Q: The starting design is a minibinder with this sequence: MEEYSDEELEEMVFKAMEKFGLDVEDIEEILENSPNFLLYLVGAMDKPLTERDVERLREIARRRR
Its target is a DUF3016 domain-containing protein from Burkholderia: MATSATMEPGDGQAGMLTYRDLCEAQARSEERAIASGREIRRQLPLFVEGYADFIDAPRSTYEADDGSLREHVRLVQVLSAAPPREASMRGGGAGEAVGLDEHGMVWFELELALRIDGGAGGTSIHRFRIGMKLVRDRIFVFFPRSRKTISAERSRDAYDYGEAYLEINRAVLESMESGFPLWSRQ

Backbone model:
């Protein structure tokens, strides 16, 4: 009778694990999650500033309706504060501490303020929820509304987010088209 | 419990590798740490991967080494 067991390259690593081996594997896993979350959080302001540069956004601030001074392109918030215990069912505490969701993504909002006629024509606010995940030497940028994922490869100390910035521009243009349906529903 | 078909799983691995230039180690790391992220890469996010789907995906990735 032929055996159903298949020998895989990794079988030796899984088959004869001691308690110490499991603890070391857990510690390495937690170290990777912490490092991943820290690198992504270091990248968020670089990503946002890079988009401002990509579209040649004004460097000056403007006065928002609530009286605050704001940049035209800004990081509004990091959204992946870990949900309560329901989302952290498995020893994911280290990743949760650095804001990773169950898929290893950090979520954030980018805001773009478009000022018409220097503000005399009003200010149009566009906000986009974006996800970011590090896999080895790549950052994946996820756009939930279009369900698109765009990769940025690392070169030395930088990631090339150019394609992600093009997708933000596409999303902004789509948002302008949606404005007509929105006010027509009122 | 709807499992993905063999054709669907093969297509997931193929699309991820072709679209993003991922190698087998990239796919294996995703499957080890956050397998449903593979669905994000290929745009198939309406049905989660079962544990059996993940093991079948690991086998598919190994064959491509």
């Amino acid at each position: 009778m032929a055996t159903s067991a298949t020998m895989e390259p990794g079988d030796g690593q899984a088959g004869m694990l001691t308690y110490r081996d499991l603890c070391e594997a857990q510690a390495r896993s937690e170290e990777r999650a912490i490092a991943s979350g820290r690198e992504i959080r270091r990248q968020l302001p670089l990503f946002v500033e890079g988009y401002a540069d990509f579209i040649d956004a004004p460097r000056s601030t403007y006065e928002a309706d609530d009286g605050s001074l704001r940049e035209h392109v800004r990081l509004v918030q990091v959204l992946s504060a870990a949900p309560p215990r329901e989302a952290s069912m498995r020893g994911g505490g280290a990743g949760e501490a650095v804001g990773l969701d169950e898929h290893g993504m950090v979520w954030f909002e980018l805001e773009l303020a478009l000022r018409i006629d220097g503000g005399a024509g009003g200010t149009s606010i566009h906000r986009f929820r974006i996800g970011m995940k590090l896999v080895r030497d790549r950052i994946f940028v996820f756009f939930p509304r279009s369900r698109k994922t765009i990769s940025a490869e690392r070169s030395r100390d930088a990631y090339d987010y150019g394609e992600a910035y093009l997708e933000i521009n596409r999303a902004v243009l789509e948002s302008m088209e949606s404005g007509f349906p929105l006010w027509s529903r009122q | 419990m709807e499992e993905y078909s063999d054709e669907e799983l093969e297509e997931m691995v193929f699309k991820a590798m072709e679209k993003f230039g991922l190698d087998v180690e990239d796919i294996e790391e995703i499957l080890e740490n956050s397998p449903n992220f593979l669905l994000y890469l290929v745009g198939a996010m309406d049905k989660p991967l079962t544990e059996r789907d993940v093991e079948r995906l690991r086998e598919i990735a190994r064959r491509r080494r």
How does the binder sit?

A: Binder Phe20, Phe37, Tyr40, Leu41 and Met45 cover a mostly nonpolar patch around target Met105, Phe140, Phe142 and Thr149. Binder Asp23, Glu25 and Asp26 form salt bridges with target Arg136. None of these binders has been made or assayed, so all structures and outcomes are predictions.

Q: Binder Phe20 rests against target Phe140, Thr149 and Ser151, and Phe37 against target Met105, Lys133 and Phe140. If F20Q and F37L were the only differences, would predicted binding stay the same?

A: No, it would fall sharply, with no reliable placement on the target. Removing both rings probably leaves the patch poorly covered, though their effects cannot be separated.

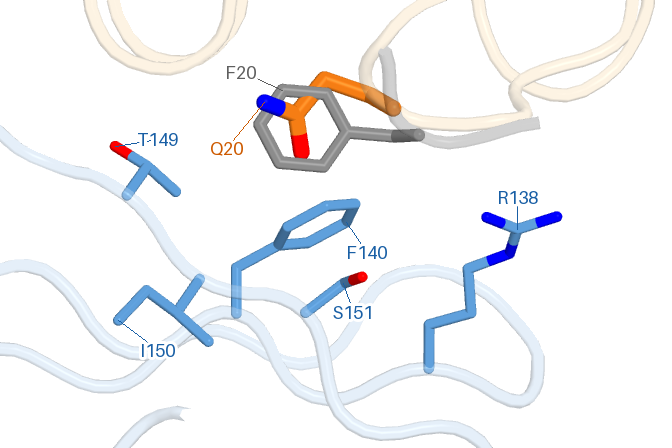
F20Q, overlaid on the earlier design's pose, near target Arg138, Phe140 and Thr149, with the old side chain gray, the new orange and target residues blue. Throughout, dashed lines are the polar contacts of just the one model drawn; a bond that most other predictions lack is treated as absent in the text.

Q: Binder Tyr40 contacts target His103, Met105 and Phe142, while Asp46 pairs with target Arg147. How does predicted binding shift, if at all, with Y40F and D46L?

A: It shifts downward, and the pose becomes uncertain. Losing the hydroxyl, the salt bridge or both could be responsible.

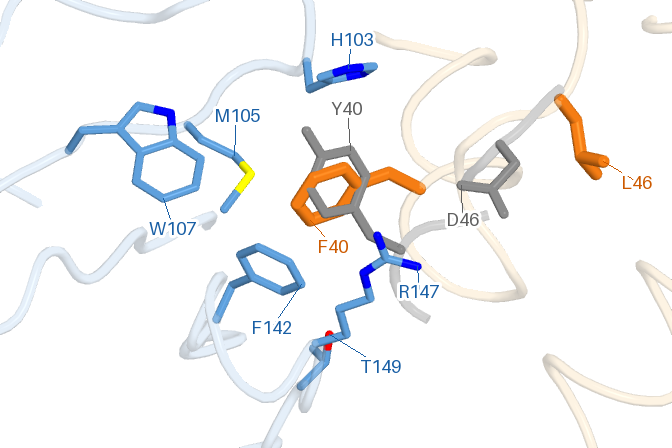
Y40F and D46L near target His103, Phe142 and Arg147.

Q: Binder Asn33, in the second helix, has no steady contact. True or false: N33D would cost predicted binding.

A: False; it gains. Asp33 forms a salt bridge with target Lys133, which loses its hydrogen bond to binder Ser34. The charge pairing probably outweighs that loss, and this becomes the working design.

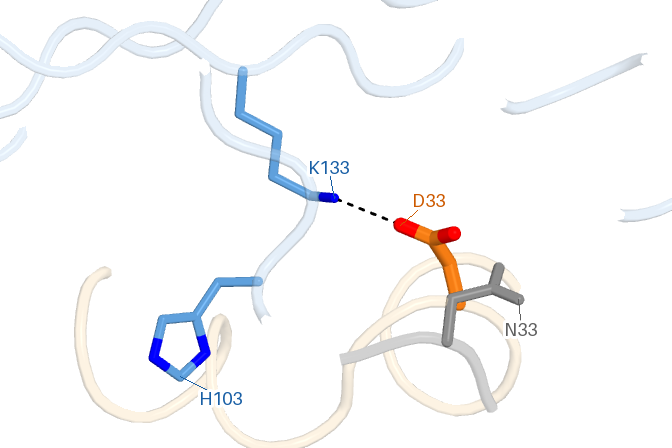
N33D near target His103 and Lys133.

Q: Binder Ser34, in a loop, leans on target His103. How would you describe the predicted impact of S34N?

A: Strongly negative, most likely. No dependable pose emerges, so contacts offer no explanation.

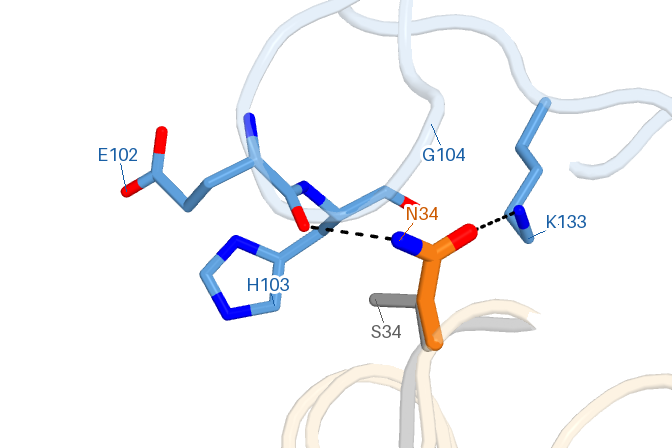
S34N near target Glu102, His103 and Lys133.

Q: Binder Phe20 and Phe37 both touch target Phe140. Does a variant with F20L and F37Y outperform the working design?

A: No, it is predicted to underperform badly, without a settled pose. Leucine may cover too little, or tyrosine's hydroxyl may fit the patch poorly.

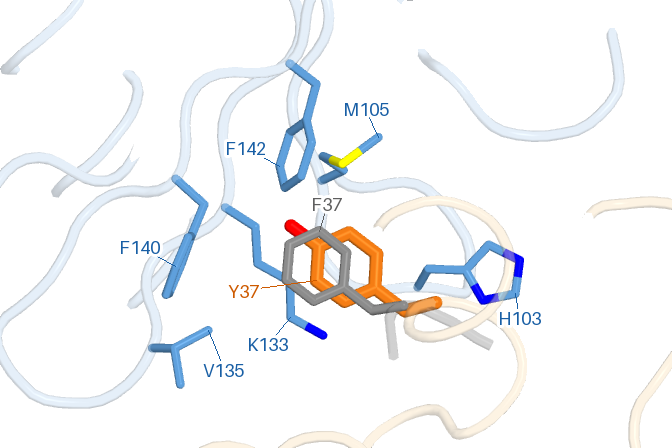
F37Y near target Met105, Lys133 and Phe140.

Q: Binder Glu29 lies along target Arg136, and Phe37 against target Met105 and Phe140. With E29Q and F37Q, would predicted binding stay the same?

A: No, it would drop steeply, leaving the placement unclear. The pair removes a charge near arginine and puts a polar amide on nonpolar surface; either could hurt.

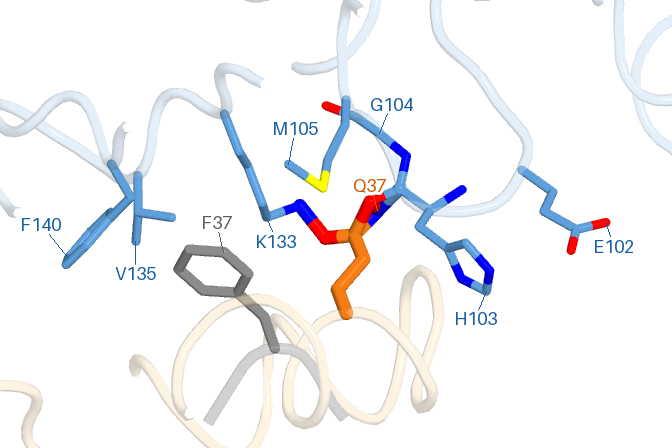
F37Q near target Met105, Val135 and Phe140.

Q: Binder Met45 touches target Phe142 and Arg147, while Phe37 covers target Met105 and Phe140. How do F37E and M45W shift predicted binding?

A: Far downward, with no trustworthy pose. Burying glutamate is probably costly, and tryptophan may be too bulky.

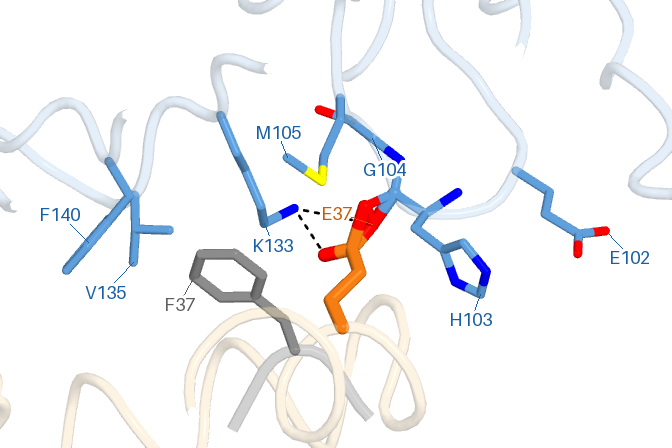
F37E near target Met105, Lys133 and Phe140.

Q: Binder Phe20 meets target Phe140, Thr149 and Ser151, with a backbone hydrogen bond to target Arg138. True or false: F20Y would cost predicted binding.

A: True, a great deal. Tyr20 keeps the other contacts but loses target Ser151, and binder Met45 parts from target Arg147. The site seems to accommodate even an added hydroxyl poorly.

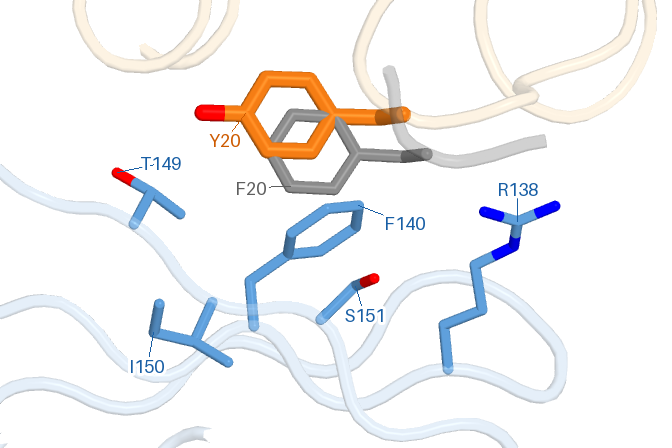
F20Y near target Phe140, Thr149 and Ser151.

Q: Binder Ser34 touches target His103, while Glu51, in the fourth helix, has no steady contact. What is the predicted impact of S34N with E51D?

A: Positive, most likely, and both enter the working design. Asn34 stays against His103 and hydrogen-bonds to target Lys133 and the backbone of target Glu102. Binder Asp33 gains a salt bridge with target Arg32. The longer amide may help by reaching these partners, yet S34N alone fares badly. Asp51 makes no steady contact, so the reversal is unexplained.

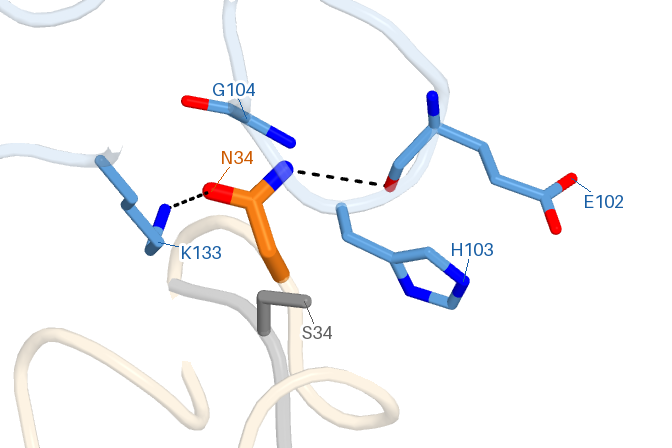
S34N near target Glu102, His103 and Lys133.

Q: Binder Asn36, in the third helix, grazes target His103, and Val54, in the fourth, has no lasting contact. Does the variant with N36G and V54I outperform the working design?

A: Yes, by a wide predicted margin, and both carry forward. Gly36 still only brushes His103 and Ile54 makes no steady contact, but binder Asp46 regains its starting salt bridge with target Arg147, which had lapsed. The pair may subtly adjust the binder's shape; neither can be credited alone.

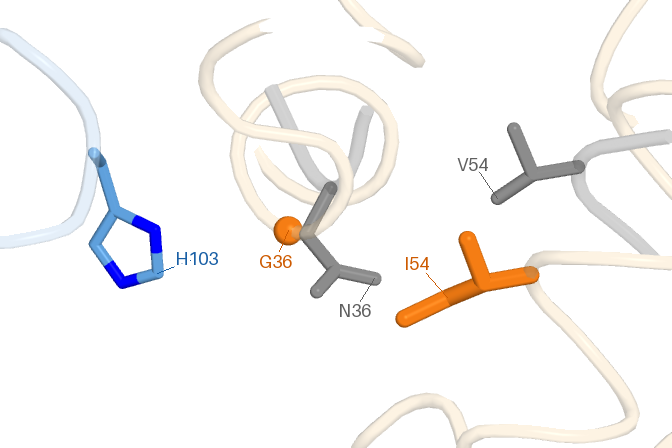
N36G and V54I, shown with target His103.

Q: Binder Glu29 now lies against target Arg32 and Arg136. Binder Tyr40 contacts target His103, Met105 and Phe142. With E29R and Y40F, would predicted binding stay the same?

A: No, it would decrease greatly, and the pose is unresolved. Arginine among arginines should be repelled, though Y40F, present in an earlier setback too, may contribute.

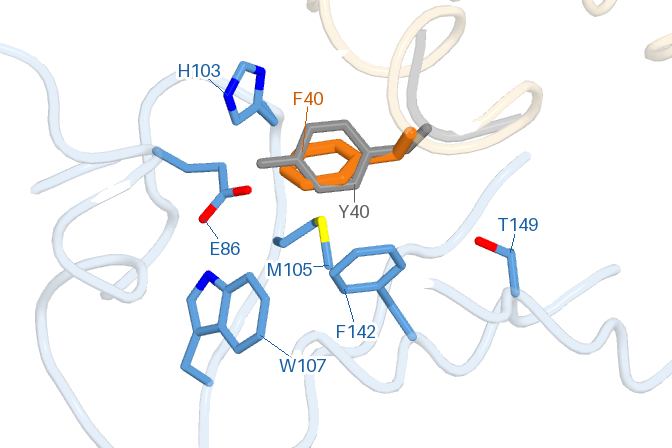
Y40F near target His103, Met105 and Phe142.

Q: Binder Ile30 touches target Val135, while Asp33 hydrogen-bonds to target Ser29 and pairs with target Arg32. How do I30Q and D33N shift predicted binding?

A: Steeply downward. Gln30 hydrogen-bonds to target Lys133 instead, and Asn33 merely skims target Arg32 and Glu102. Binder Leu22 and Glu29 lose their arginine contacts. New contacts elsewhere, including binder Tyr40 with target Trp107, apparently cannot offset the lost charge and nonpolar fit.

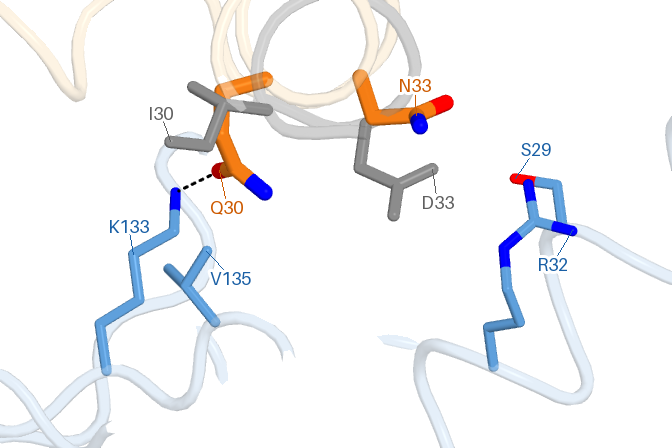
D33N and I30Q near target Ser29, Arg32, Lys133 and Val135.

Q: In the binder's loops, Gly21 makes a backbone hydrogen bond to target Arg138, and Gly43 has no steady contact. True or false: G21E with G43W would cost predicted binding.

A: True, much is lost, along with any clear pose. Replacing glycines can strain a loop, and tryptophan may crowd the interface.

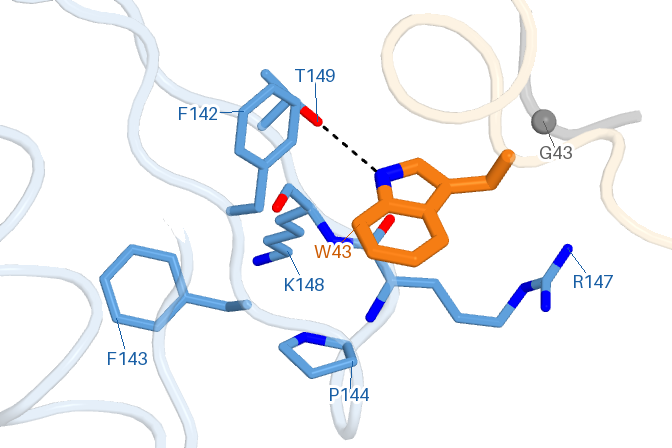
G43W near target Phe142, Arg147 and Thr149.

Q: Binder Leu41, in the third helix, rests against target Phe140. How would you describe the predicted impact of L41A?

A: Very negative, most likely. Ala41 has no steady contact. Binder Leu22 and Asp26 pick up target Val135, while binder Phe20, Leu22 and Glu29 lose target Ser151, Arg138 and Arg136 respectively. Alanine probably leaves a gap that unsettles the interface.

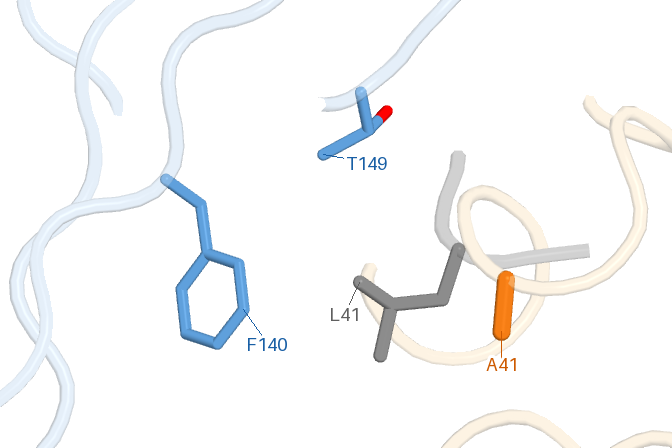
L41A near target Phe140 and Thr149.

Q: Binder Gly21 bonds through its backbone to target Arg138, and binder Glu32 just brushes target Arg32. Does the variant with G21E and E32F outperform the working design?

A: No, they are predicted to perform alike, so neither replacement is kept. Glu21 retains the backbone bond but approaches the like-charged target Glu153, while Phe32 settles against target Ala25 and Ser29. The effects may cancel, or both may be small. This suggests, without proving, that G43W drove the earlier loss.

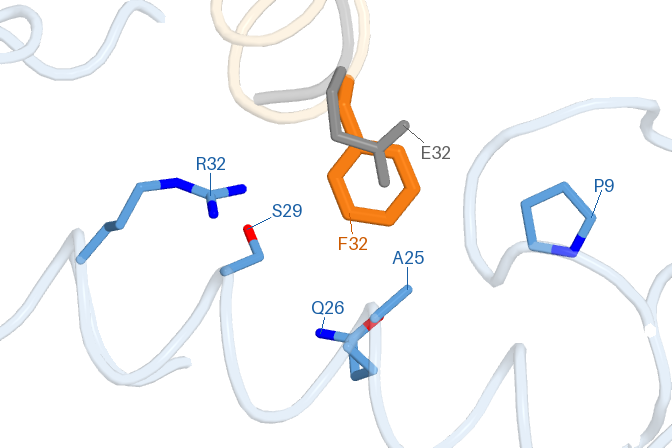
E32F near target Ala25, Ser29 and Arg32.

Q: Which design is best overall?

A: The one carrying N33D, S34N, N36G, E51D and V54I, predicted to bind far better than the start, with a confidently modelled interface: MEEYSDEELEEMVFKAMEKFGLDVEDIEEILEDNPGFLLYLVGAMDKPLTDRDIERLREIARRRR

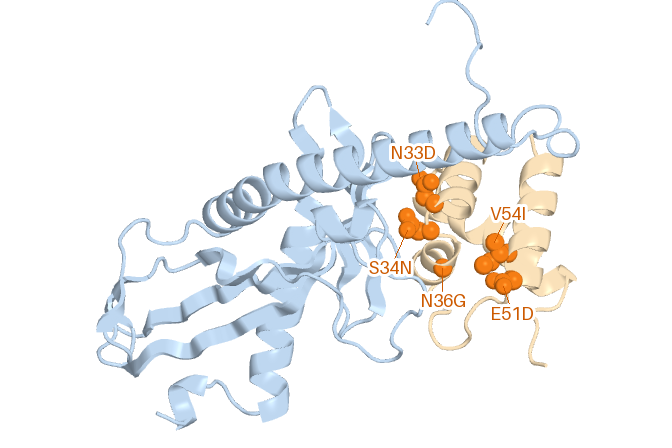
The final complex, with the target pale blue, the binder pale orange and side chains that differ from the start as orange spheres.

Q: What does this target want from a binder?

A: The predictions favor a close-fitting nonpolar center over target Met105, Phe140 and Phe142: binder Phe20, Phe37, Tyr40, Leu41 and Met45, with Ile30 against target Val135. Single replacements support Phe20 and Leu41; evidence for the others comes from pairs.

Around that center, they favor acidic side chains facing the target's arginines: binder Asp23, Glu25, Asp26 and Glu29 by Arg136, Asp33 by Arg32, and Asp46 by Arg147. Binder Asn34 supplies hydrogen bonds but is favored only alongside Asp51, and Gly36 and Ile54 are supported only as a pair.

They disfavor shrinking the central side chains or making them more polar and, less certainly, neutralizing or reversing the surrounding acids or adding bulk at binder positions 43 and 45.